Side-chain replacements in an antibody Fv against a DUF2442 protein

The target is a DUF2442 domain-containing protein from a Verrucomicrobiota bacterium: MKIVEVKVLPDFCLHLCFDNGTCGQLNLSSMTGQGVFSAWLESGVFSQVHISSDGGLQWPGELDLCPDALYLQMTGKTPSDLFPSLSTPLAHA

The starting binder is an antibody Fv: VH: EVQLVESGGGLVQPGGSLRLSCSASGFDFEIYSFHWVRQVPGKGLVWISFTSHNGDNTAYADSVRGRFIISRDNAKNTLYLEMNNLRGEDTAVYYCARDNPATYDWGQGTLVTVSS VL: DIQLTQSPDSLAVSLGERATINCKSSQSLSSNNNNNYPLNWYQQRPGQPPRLLIHWASDRASGVPDRFSGSGFGTDFTLTITSLQAEDVAIYYCQQFRRLRLTFGQGTKLEIK

Co-folded model of the target and the binder:
């Protein structure tokens, strides 16, 4: 999955669209102040999000979020829903 | 419901002091930065001060630097503006504004009048 | 600091017609989010705090009628009000948030002709 559109919304929320056509809102407020994400509480930092070359999200200070993780969080799906091969036991991995 | 309520405005003589308060409710106060913005009656909006979520970073417009002190008490969900050595040009409605990434929530304002 | 200059300072427009307000910044407001520029528009009626109309140059805030629209890029931004109504009489301000030190346009007074 790759993110193709990001907009900053109030209350540490984002509007996201993915390359499969799925769009939605993601509330990141619960992550604010946790570990490296305390940087979002500094003025202007959260709003400087951009789409990385890997199709994920990047903020100043080397903060990155994986697009597949964001998709699962936004949609409430599980890794098995996104990657059907993960619902099959790995025979020799 | 998000609410910001400014108080502490009034009439003060030039050279006097006043402390404004902004009481906040309906949201987690301690994760947001705040601004003070003022408006001279009949004139436009002018930014005057900023404080970060924890109070560690502040900024001031040149017109108030050294005379005004922004502060916050996160335990009381309250933002403050201490105004010292007031001048006639400080007469304005003072608004507190929550910096809510990309948007701003405003209080109703409190009027400060500096007159001899 | 980023200076914002609005034009015109005032205008009078007949009910049901279009009003156009311009805002020019002294520096490019460079977008980093799909051409979303850090510029807001506010409506202020007498005795009231500013009301957010448009954020990110073009996105209507919740509860704002669709006759309000914003556009622009770089240094040049426009607020458009179609089908003007009596309740639209107010002063309108642009505001940048590219920098922590916020700045506002000087305001544009909109009246009914």
């Amino acid at each position: 999955m790759k993110i193709v559109e990001v907009k900053v919304l109030p209350d540490f929320c984002l509007h996201l669209c993915f390359d499969n056509g799925t769009c939605g809102q993601l509330n990141l407020s619960s992550m604010t102040g946790q570990g490296v994400f305390s940087a979002w509480l500094e003025s202007g930092v959260f709003s400087q999000v951009h789409i990385s070359s890997d199709g994920g999200l990047q903020w100043p200070g080397e903060l990155d979020l994986c697009p597949d993780a964001l998709y699962l969080q936004m949609t409430g799906k599980t890794p098995s829903d996104l990657f059907p091969s993960l619902s099959t036991p790995l025979a020799h991995a | 419901e998000v609410q910001l309520v400014e108080s502490g405005g009034g009439l003060v003589q030039p050279g006097g002091s006043l402390r404004l308060s902004c009481s906040a409710s309906g949201f987690d106060f301690e994760i947001y930065s705040f601004h003070w913005v003022r408006q001279v009656p009949g004139k436009g909006l002018v930014w005057i001060s900023f404080t970060s979520h924890n109070g560690d970073n502040t900024a001031y417009a040149d017109s108030v630097r050294g005379r005004f002190i922004i502060s916050r008490d996160n335990a009381k969900n309250t933002l403050y503006l201490e105004m010292n050595n007031l001048r006639g040009e400080d007469t304005a409605v003072y608004y507190c504004a929550r910096d809510n990434p990309a948007t701003y929530d405003w209080g109703q304002g409190t009027l400060v009048t500096v007159s001899s | 600091d980023i200076q914002l200059t609005q034009s015109p300072d005032s205008l009078a427009v007949s009910l049901g017609e279009r009003a156009t307000i311009n805002c020019k910044s002294s520096q490019s407001l460079s977008s980093n989010n799909n051409n979303n520029y850090p510029l807001n528009w506010y409506q202020q009626r007498p005795g009231q705090p500013p009301r957010l109309l448009i954020h990110w140059a073009s996105d209507r805030a919740s509860g704002v009628p669709d006759r309000f629209s914003g556009s622009g890029f770089g240094t040049d931004f426009t607020l458009t009000i179609t089908s003007l109504q009596a309740e639209d009489v107010a002063i309108y301000y642009c505001q940048q948030f590219r920098r922590l030190r916020l700045t506002f346009g000087q305001g544009t007074k909109l009246e009914i002709k």

The site comprises a stretch of the target from K7 to F12, running from strand into loop, the loop residue T32, and most of a second stretch from helical L41 through a loop to H50 in a strand. Target residues have no prefix, while H: and L: mark the binder's heavy and light chains, each numbered sequentially. All structures and binding outcomes here are predicted computationally, not measured.

Each design is compared with the baseline, the best design so far. The first baseline is the starting Fv, which the model cannot place reliably on the target.

1. H:I31M and H:S33K in CDR-H1 are combined with H:F50R in CDR-H2, adding two positive charges at positions whose contacts are unknown. The calculation disfavors this design. It too lacks a dependable placement, so no contact explains the result.

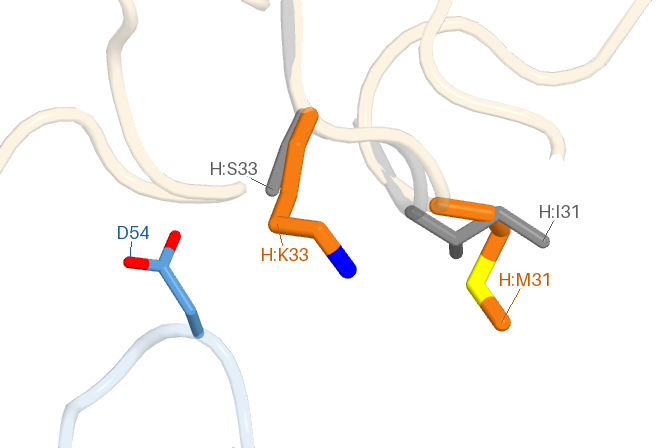
H:I31M and H:S33K near target D54, with the old binder laid onto the new pose, old side chains in gray, new ones in orange and target residues in blue. Dashes in these pictures mark polar contacts in a single prediction; some don't hold up in repeat predictions, and the text doesn't count them.

2. L:N33I exchanges a polar amide in CDR-L1, with no known partner, for a branched hydrocarbon. By the model, the design is less likely to bind. Its position on the target remains unresolved, and so does the reason.

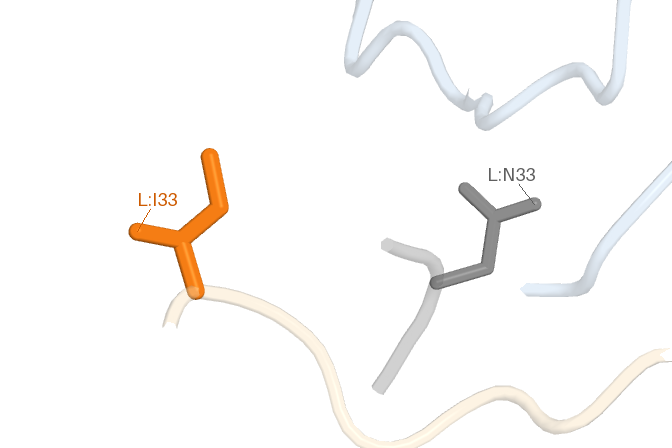
L:N33I, with the old binder laid onto the new pose and no target residue close enough to draw.

3. H:S33Y puts an aromatic ring in CDR-H1, H:N100S shortens a CDR-H3 side chain, and L:N34S and L:N36R remove amides from CDR-L1. None of the old residues can be assigned a contact. The combination is disfavored by the calculation, again without a trustworthy structure to interpret, and the starting Fv remains the baseline.

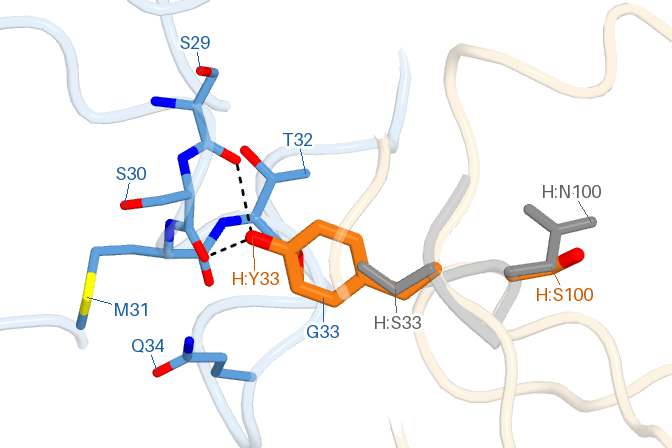
H:S33Y and H:N100S beside target S29 to Q34, with the old binder laid onto the new pose.

4. H:D28N removes a negative charge from CDR-H1, H:N57K adds a positive one to CDR-H2, and H:T103I makes CDR-H3 more hydrophobic. The old contacts are unknown. The calculation favors this design, and all three replacements enter the baseline. The Fv now takes a defined position, with H:K57 forming a salt bridge to target E42, while H:N28 and H:I103 make no consistent contact. Pairing with the acidic loop residue may help orient the antibody, although no replacement is tested alone.

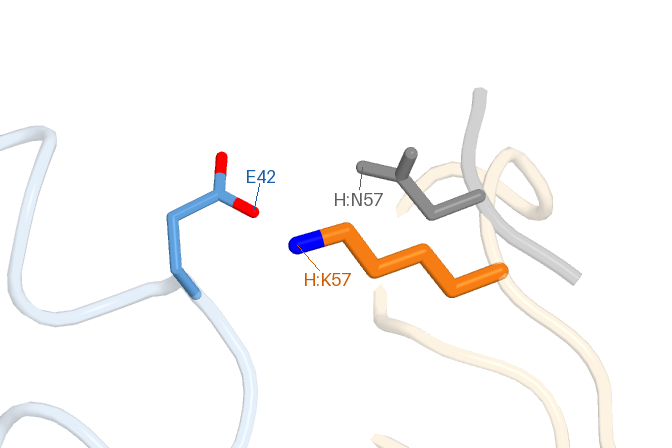
H:N57K with target E42.

5. This design combines H:I31L, H:Y32Q, H:F50Y and L:N33T. In the baseline, H:I31 rests against F12 and L41, H:Y32 hydrogen-bonds to D11 and lies against F12, and H:F50 touches S43. L:N33 bonds to the S47 backbone and contacts Q48. The model rates the design much less likely to bind and can no longer place it reliably. Even modest changes of shape may disturb closely fitted contacts, but the loss cannot be assigned to any one of them.

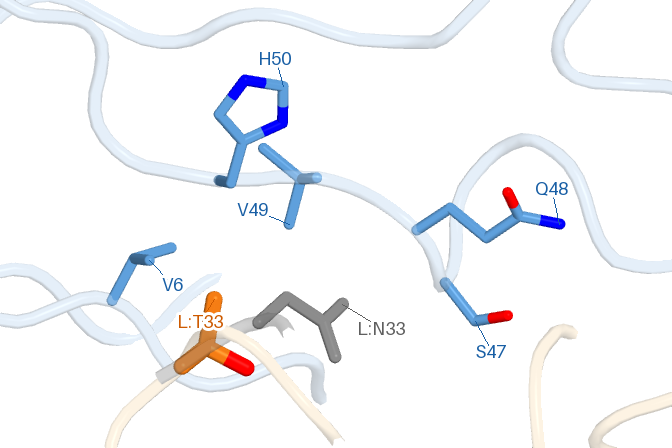
L:N33T with target V6 and S47 to H50.

6. The replacements are H:N100F, H:Y104L and L:D59I. In CDR-H3, H:N100 fits against P10 and D11, hydrogen-bonding to the backbone and side chain of D11, and H:Y104 leans on P10. L:D59 in CDR-L2 has no regular partner. The design is strongly disfavored by the calculation, and its placement becomes uncertain. A phenyl ring cannot reproduce an amide's hydrogen bonds, which is one plausible cause.

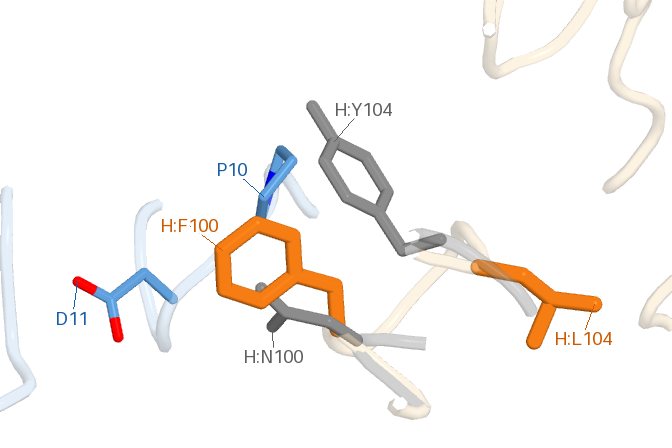
H:N100F and H:Y104L with target P10 and D11.

7. H:H53R alters a CDR-H2 histidine that lies against L41 and hydrogen-bonds to its backbone. Binding becomes far less likely, by the model, and no dependable arrangement emerges. Arginine also donates hydrogen bonds, but its long, flexible chain probably cannot combine bonding and packing at the short range of the histidine ring.

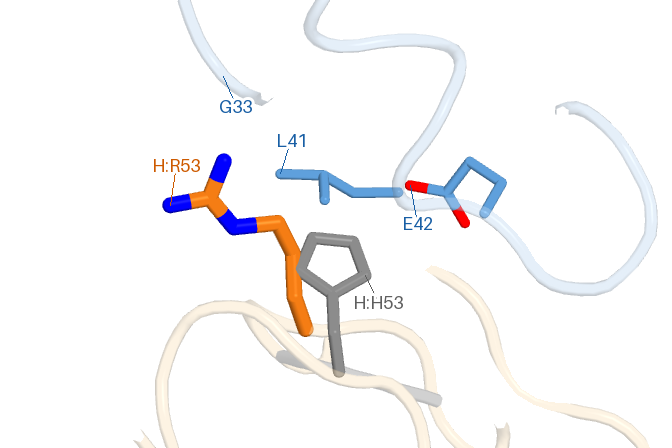
H:H53R with target G33, L41 and E42.

8. H:H53I, H:N100Q and L:W56F each change a residue that bonds to the target backbone, at L41, D11 and V8 respectively. L:W56, in CDR-L2, also lies against V8 and S47. The calculation strongly disfavors the design and leaves its contacts undefined. Isoleucine and phenylalanine lack the ring nitrogens of their predecessors, and glutamine holds its amide one carbon farther out. Any of these could break a bond to the main chain, which has little freedom to adjust.

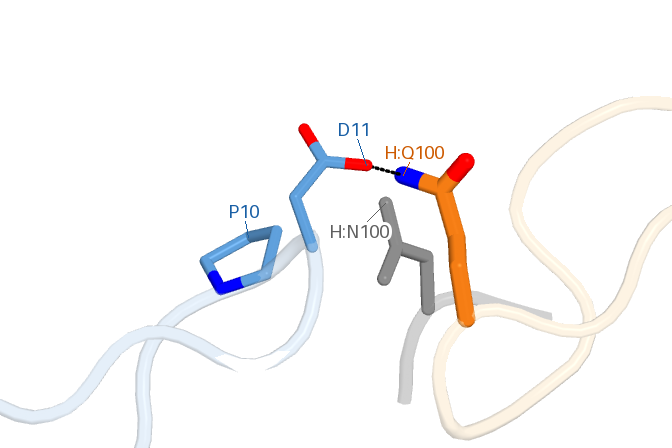
H:N100Q with target P10 and D11.

9. H:Y32Q is joined by H:Y104F and L:N36S. H:Y32 contacts D11 and F12, H:Y104 contacts P10, and L:N36 has no lasting contact. This design is much less likely to bind, by the model, and has no settled orientation. Both designs containing H:Y32Q fare badly, which is consistent with a need for the ring beside F12, though both carry other replacements.

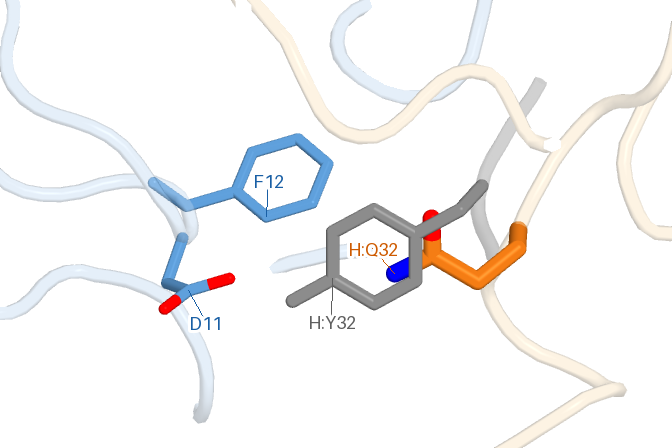
H:Y32Q with target D11 and F12.

10. H:Y104F is now made alone, removing only the hydroxyl from the tyrosine against P10. The calculation disfavors it, and the placement is again unreliable. The hydroxyl seems to matter, although the contact with P10 does not show why. The setback is smaller than in design 9, suggesting that the other replacements there add to the cost.

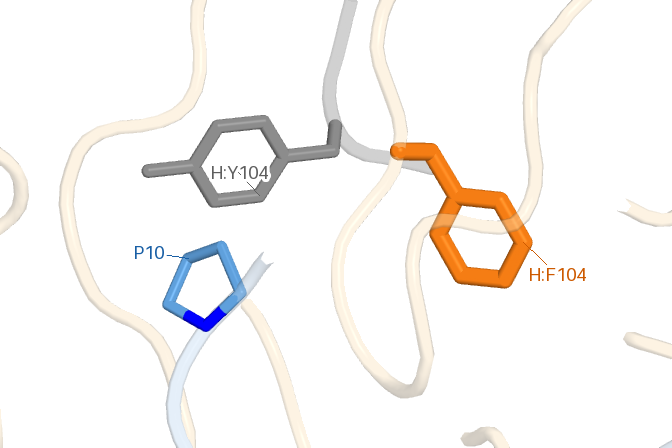
H:Y104F with target P10.

11. H:Y104Q removes the same ring from P10, while L:S30L and L:N34K alter CDR-L1. L:S30 has no regular partner, and L:N34 touches V6. By the model, the design is less likely to bind. Its contacts cannot be read with confidence. Together with design 10, it suggests that neither a bare ring nor a polar amide substitutes for H:Y104, though the light-chain replacements may contribute.

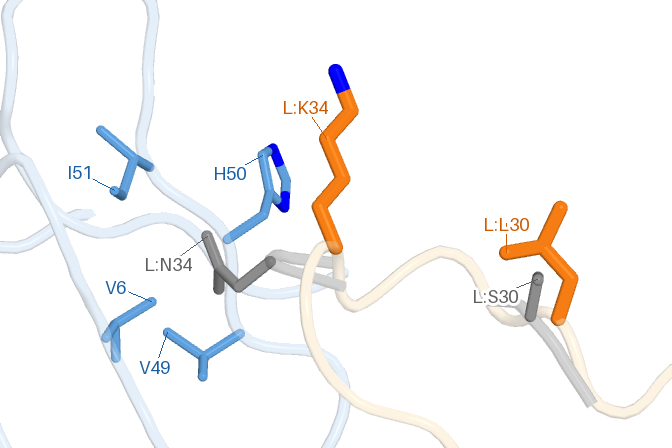
L:N34K and L:S30L near target V6, V49, H50 and I51, with the variant laid onto the earlier design's pose.

12. H:D99E lengthens by one methylene a CDR-H3 aspartate that makes no consistent contact with the target. The design is strongly favored by the calculation and becomes the baseline. H:E99 lies against S43, hydrogen-bonds to it, and also bonds to the backbone of G44. Since the charge is unchanged, the likely reason is reach: the carboxylate can now meet hydrogen-bond donors in this target loop.

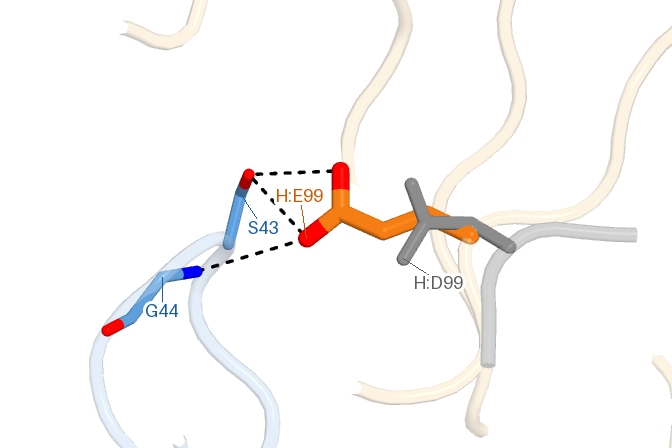
H:D99E with target S43 and G44.

13. H:S33L and H:A102W enlarge small residues, the first of which brushes L41 and S43 and the second V8. With them, H:H53L and H:N100K replace the hydrogen-bonding partners of L41 and D11. The model finds binding far less likely and gives no reliable placement. Crowding and lost hydrogen bonds are both reasonable explanations, and this design cannot separate them.

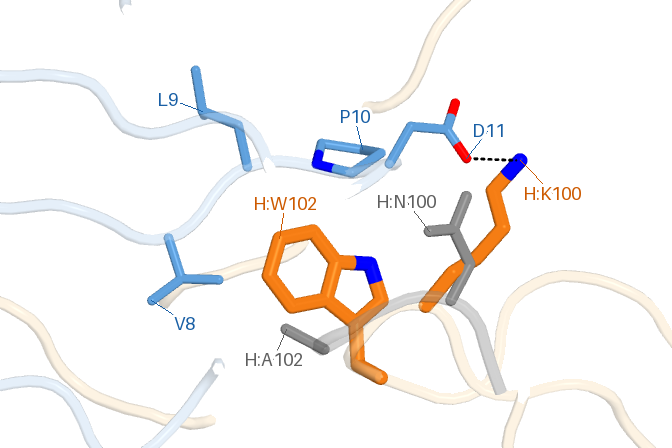
H:N100K and H:A102W with target V8 to D11.

14. H:F34M substitutes a flexible side chain for a CDR-H1 ring with no persistent target contact. The calculation disfavors the replacement. H:M34 likewise finds no partner, although H:P101 gains a contact with V8. The contacts do not explain the decline; the phenylalanine may support the loop from within the antibody.

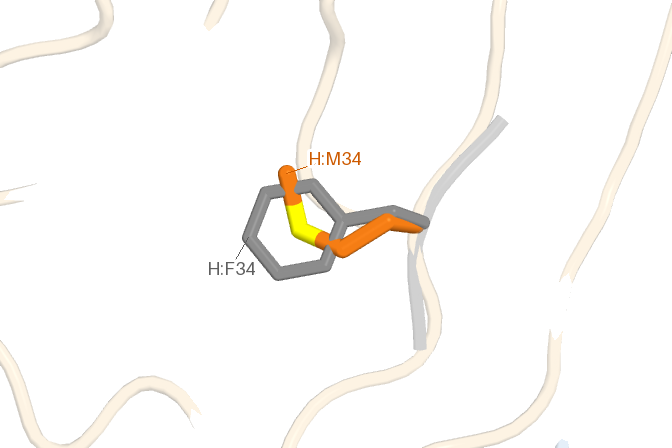
H:F34M, with no target residue close enough to draw.

15. H:Y32R puts a positive charge in place of the tyrosine that bonds to D11 and lies against F12. The design is much less likely to bind, by the model. Yet H:R32 forms a salt bridge with D11 and still touches F12, so the contacts alone do not account for the result. A rigid ring may fit F12 better, or the charge pair may fail to repay the cost of shedding water.

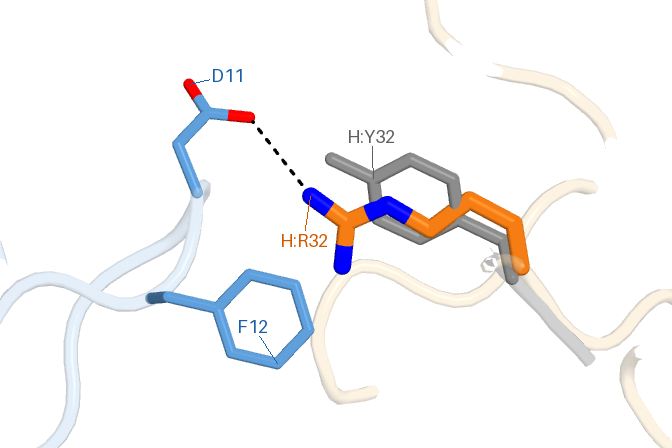
H:Y32R with target D11 and F12.

16. L:S31N and L:P38Y in CDR-L1 accompany L:F97H and L:R99G in CDR-L3. None of the old residues consistently touches the target. The calculation favors this design, and all four replacements are kept. L:N31 hydrogen-bonds to the S47 backbone, L:Y38 grazes S47 and Q48, and the unchanged L:N34 gains a bond to the V49 backbone. L:H97 and L:G99 have no regular partners. A closer fit of CDR-L1 along the target's main chain is a plausible reason, but the credit belongs to the group.

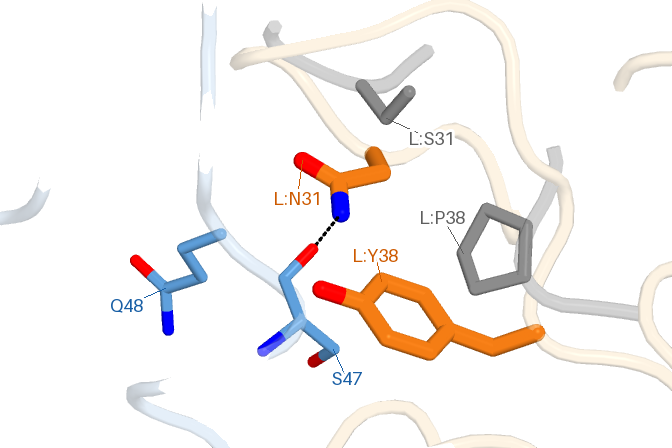
L:S31N and L:P38Y with target S47 and Q48.

Design 16 is the best overall, carrying H:D28N, H:N57K, H:D99E, H:T103I, L:S31N, L:P38Y, L:F97H and L:R99G. By the model, it is far more likely to bind than the starting Fv, and its interface is predicted with moderate confidence.

Its sequence is: VH: EVQLVESGGGLVQPGGSLRLSCSASGFNFEIYSFHWVRQVPGKGLVWISFTSHNGDKTAYADSVRGRFIISRDNAKNTLYLEMNNLRGEDTAVYYCARENPAIYDWGQGTLVTVSS VL: DIQLTQSPDSLAVSLGERATINCKSSQSLSNNNNNNYYLNWYQQRPGQPPRLLIHWASDRASGVPDRFSGSGFGTDFTLTITSLQAEDVAIYYCQQHRGLRLTFGQGTKLEIK

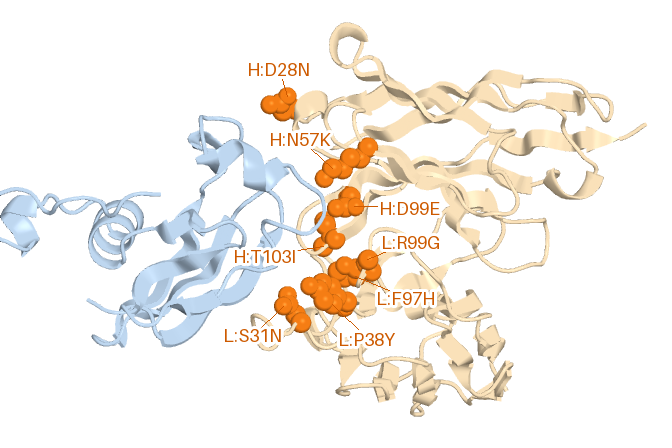
The whole final complex, with the target in pale blue, the binder in pale orange and side chains that differ from the start as orange spheres.

The predictions favor a binder that combines hydrophobic packing with well-placed hydrogen bonds, often to the target's backbone. Around D11, they favor tyrosine at H:32 and asparagine at H:100, with H:R98 supplying a salt bridge. Nonpolar side chains cover the neighboring surface: H:I31 on F12 and L41, H:P101 on F12 and F46, and H:I103 on P10. At L41 and S43, the preferred partners are a compact histidine at H:53 and the longer acid, glutamate, at H:99, with H:F50 alongside.

In the light chain, the favored design uses asparagines at L:31, L:33 and L:34 to follow the backbone from S47 to V49. L:W56 bonds to the V8 backbone, and L:D59 now pairs with K7. The earlier contacts of H:K57 with E42, H:E99 with G44 and H:Y104 with P10 do not appear in the final interface, so they are less secure guides.

The predictions argue against replacing H:Y32 or H:H53 with arginine, even where a salt bridge results, and for retaining H:F34 and H:Y104. Changing H:N100 or enlarging H:S33 and H:A102 is also disfavored, though only tested alongside other replacements. What they favor most clearly is keeping the existing contacts while giving an unengaged polar side chain the reach to meet the target.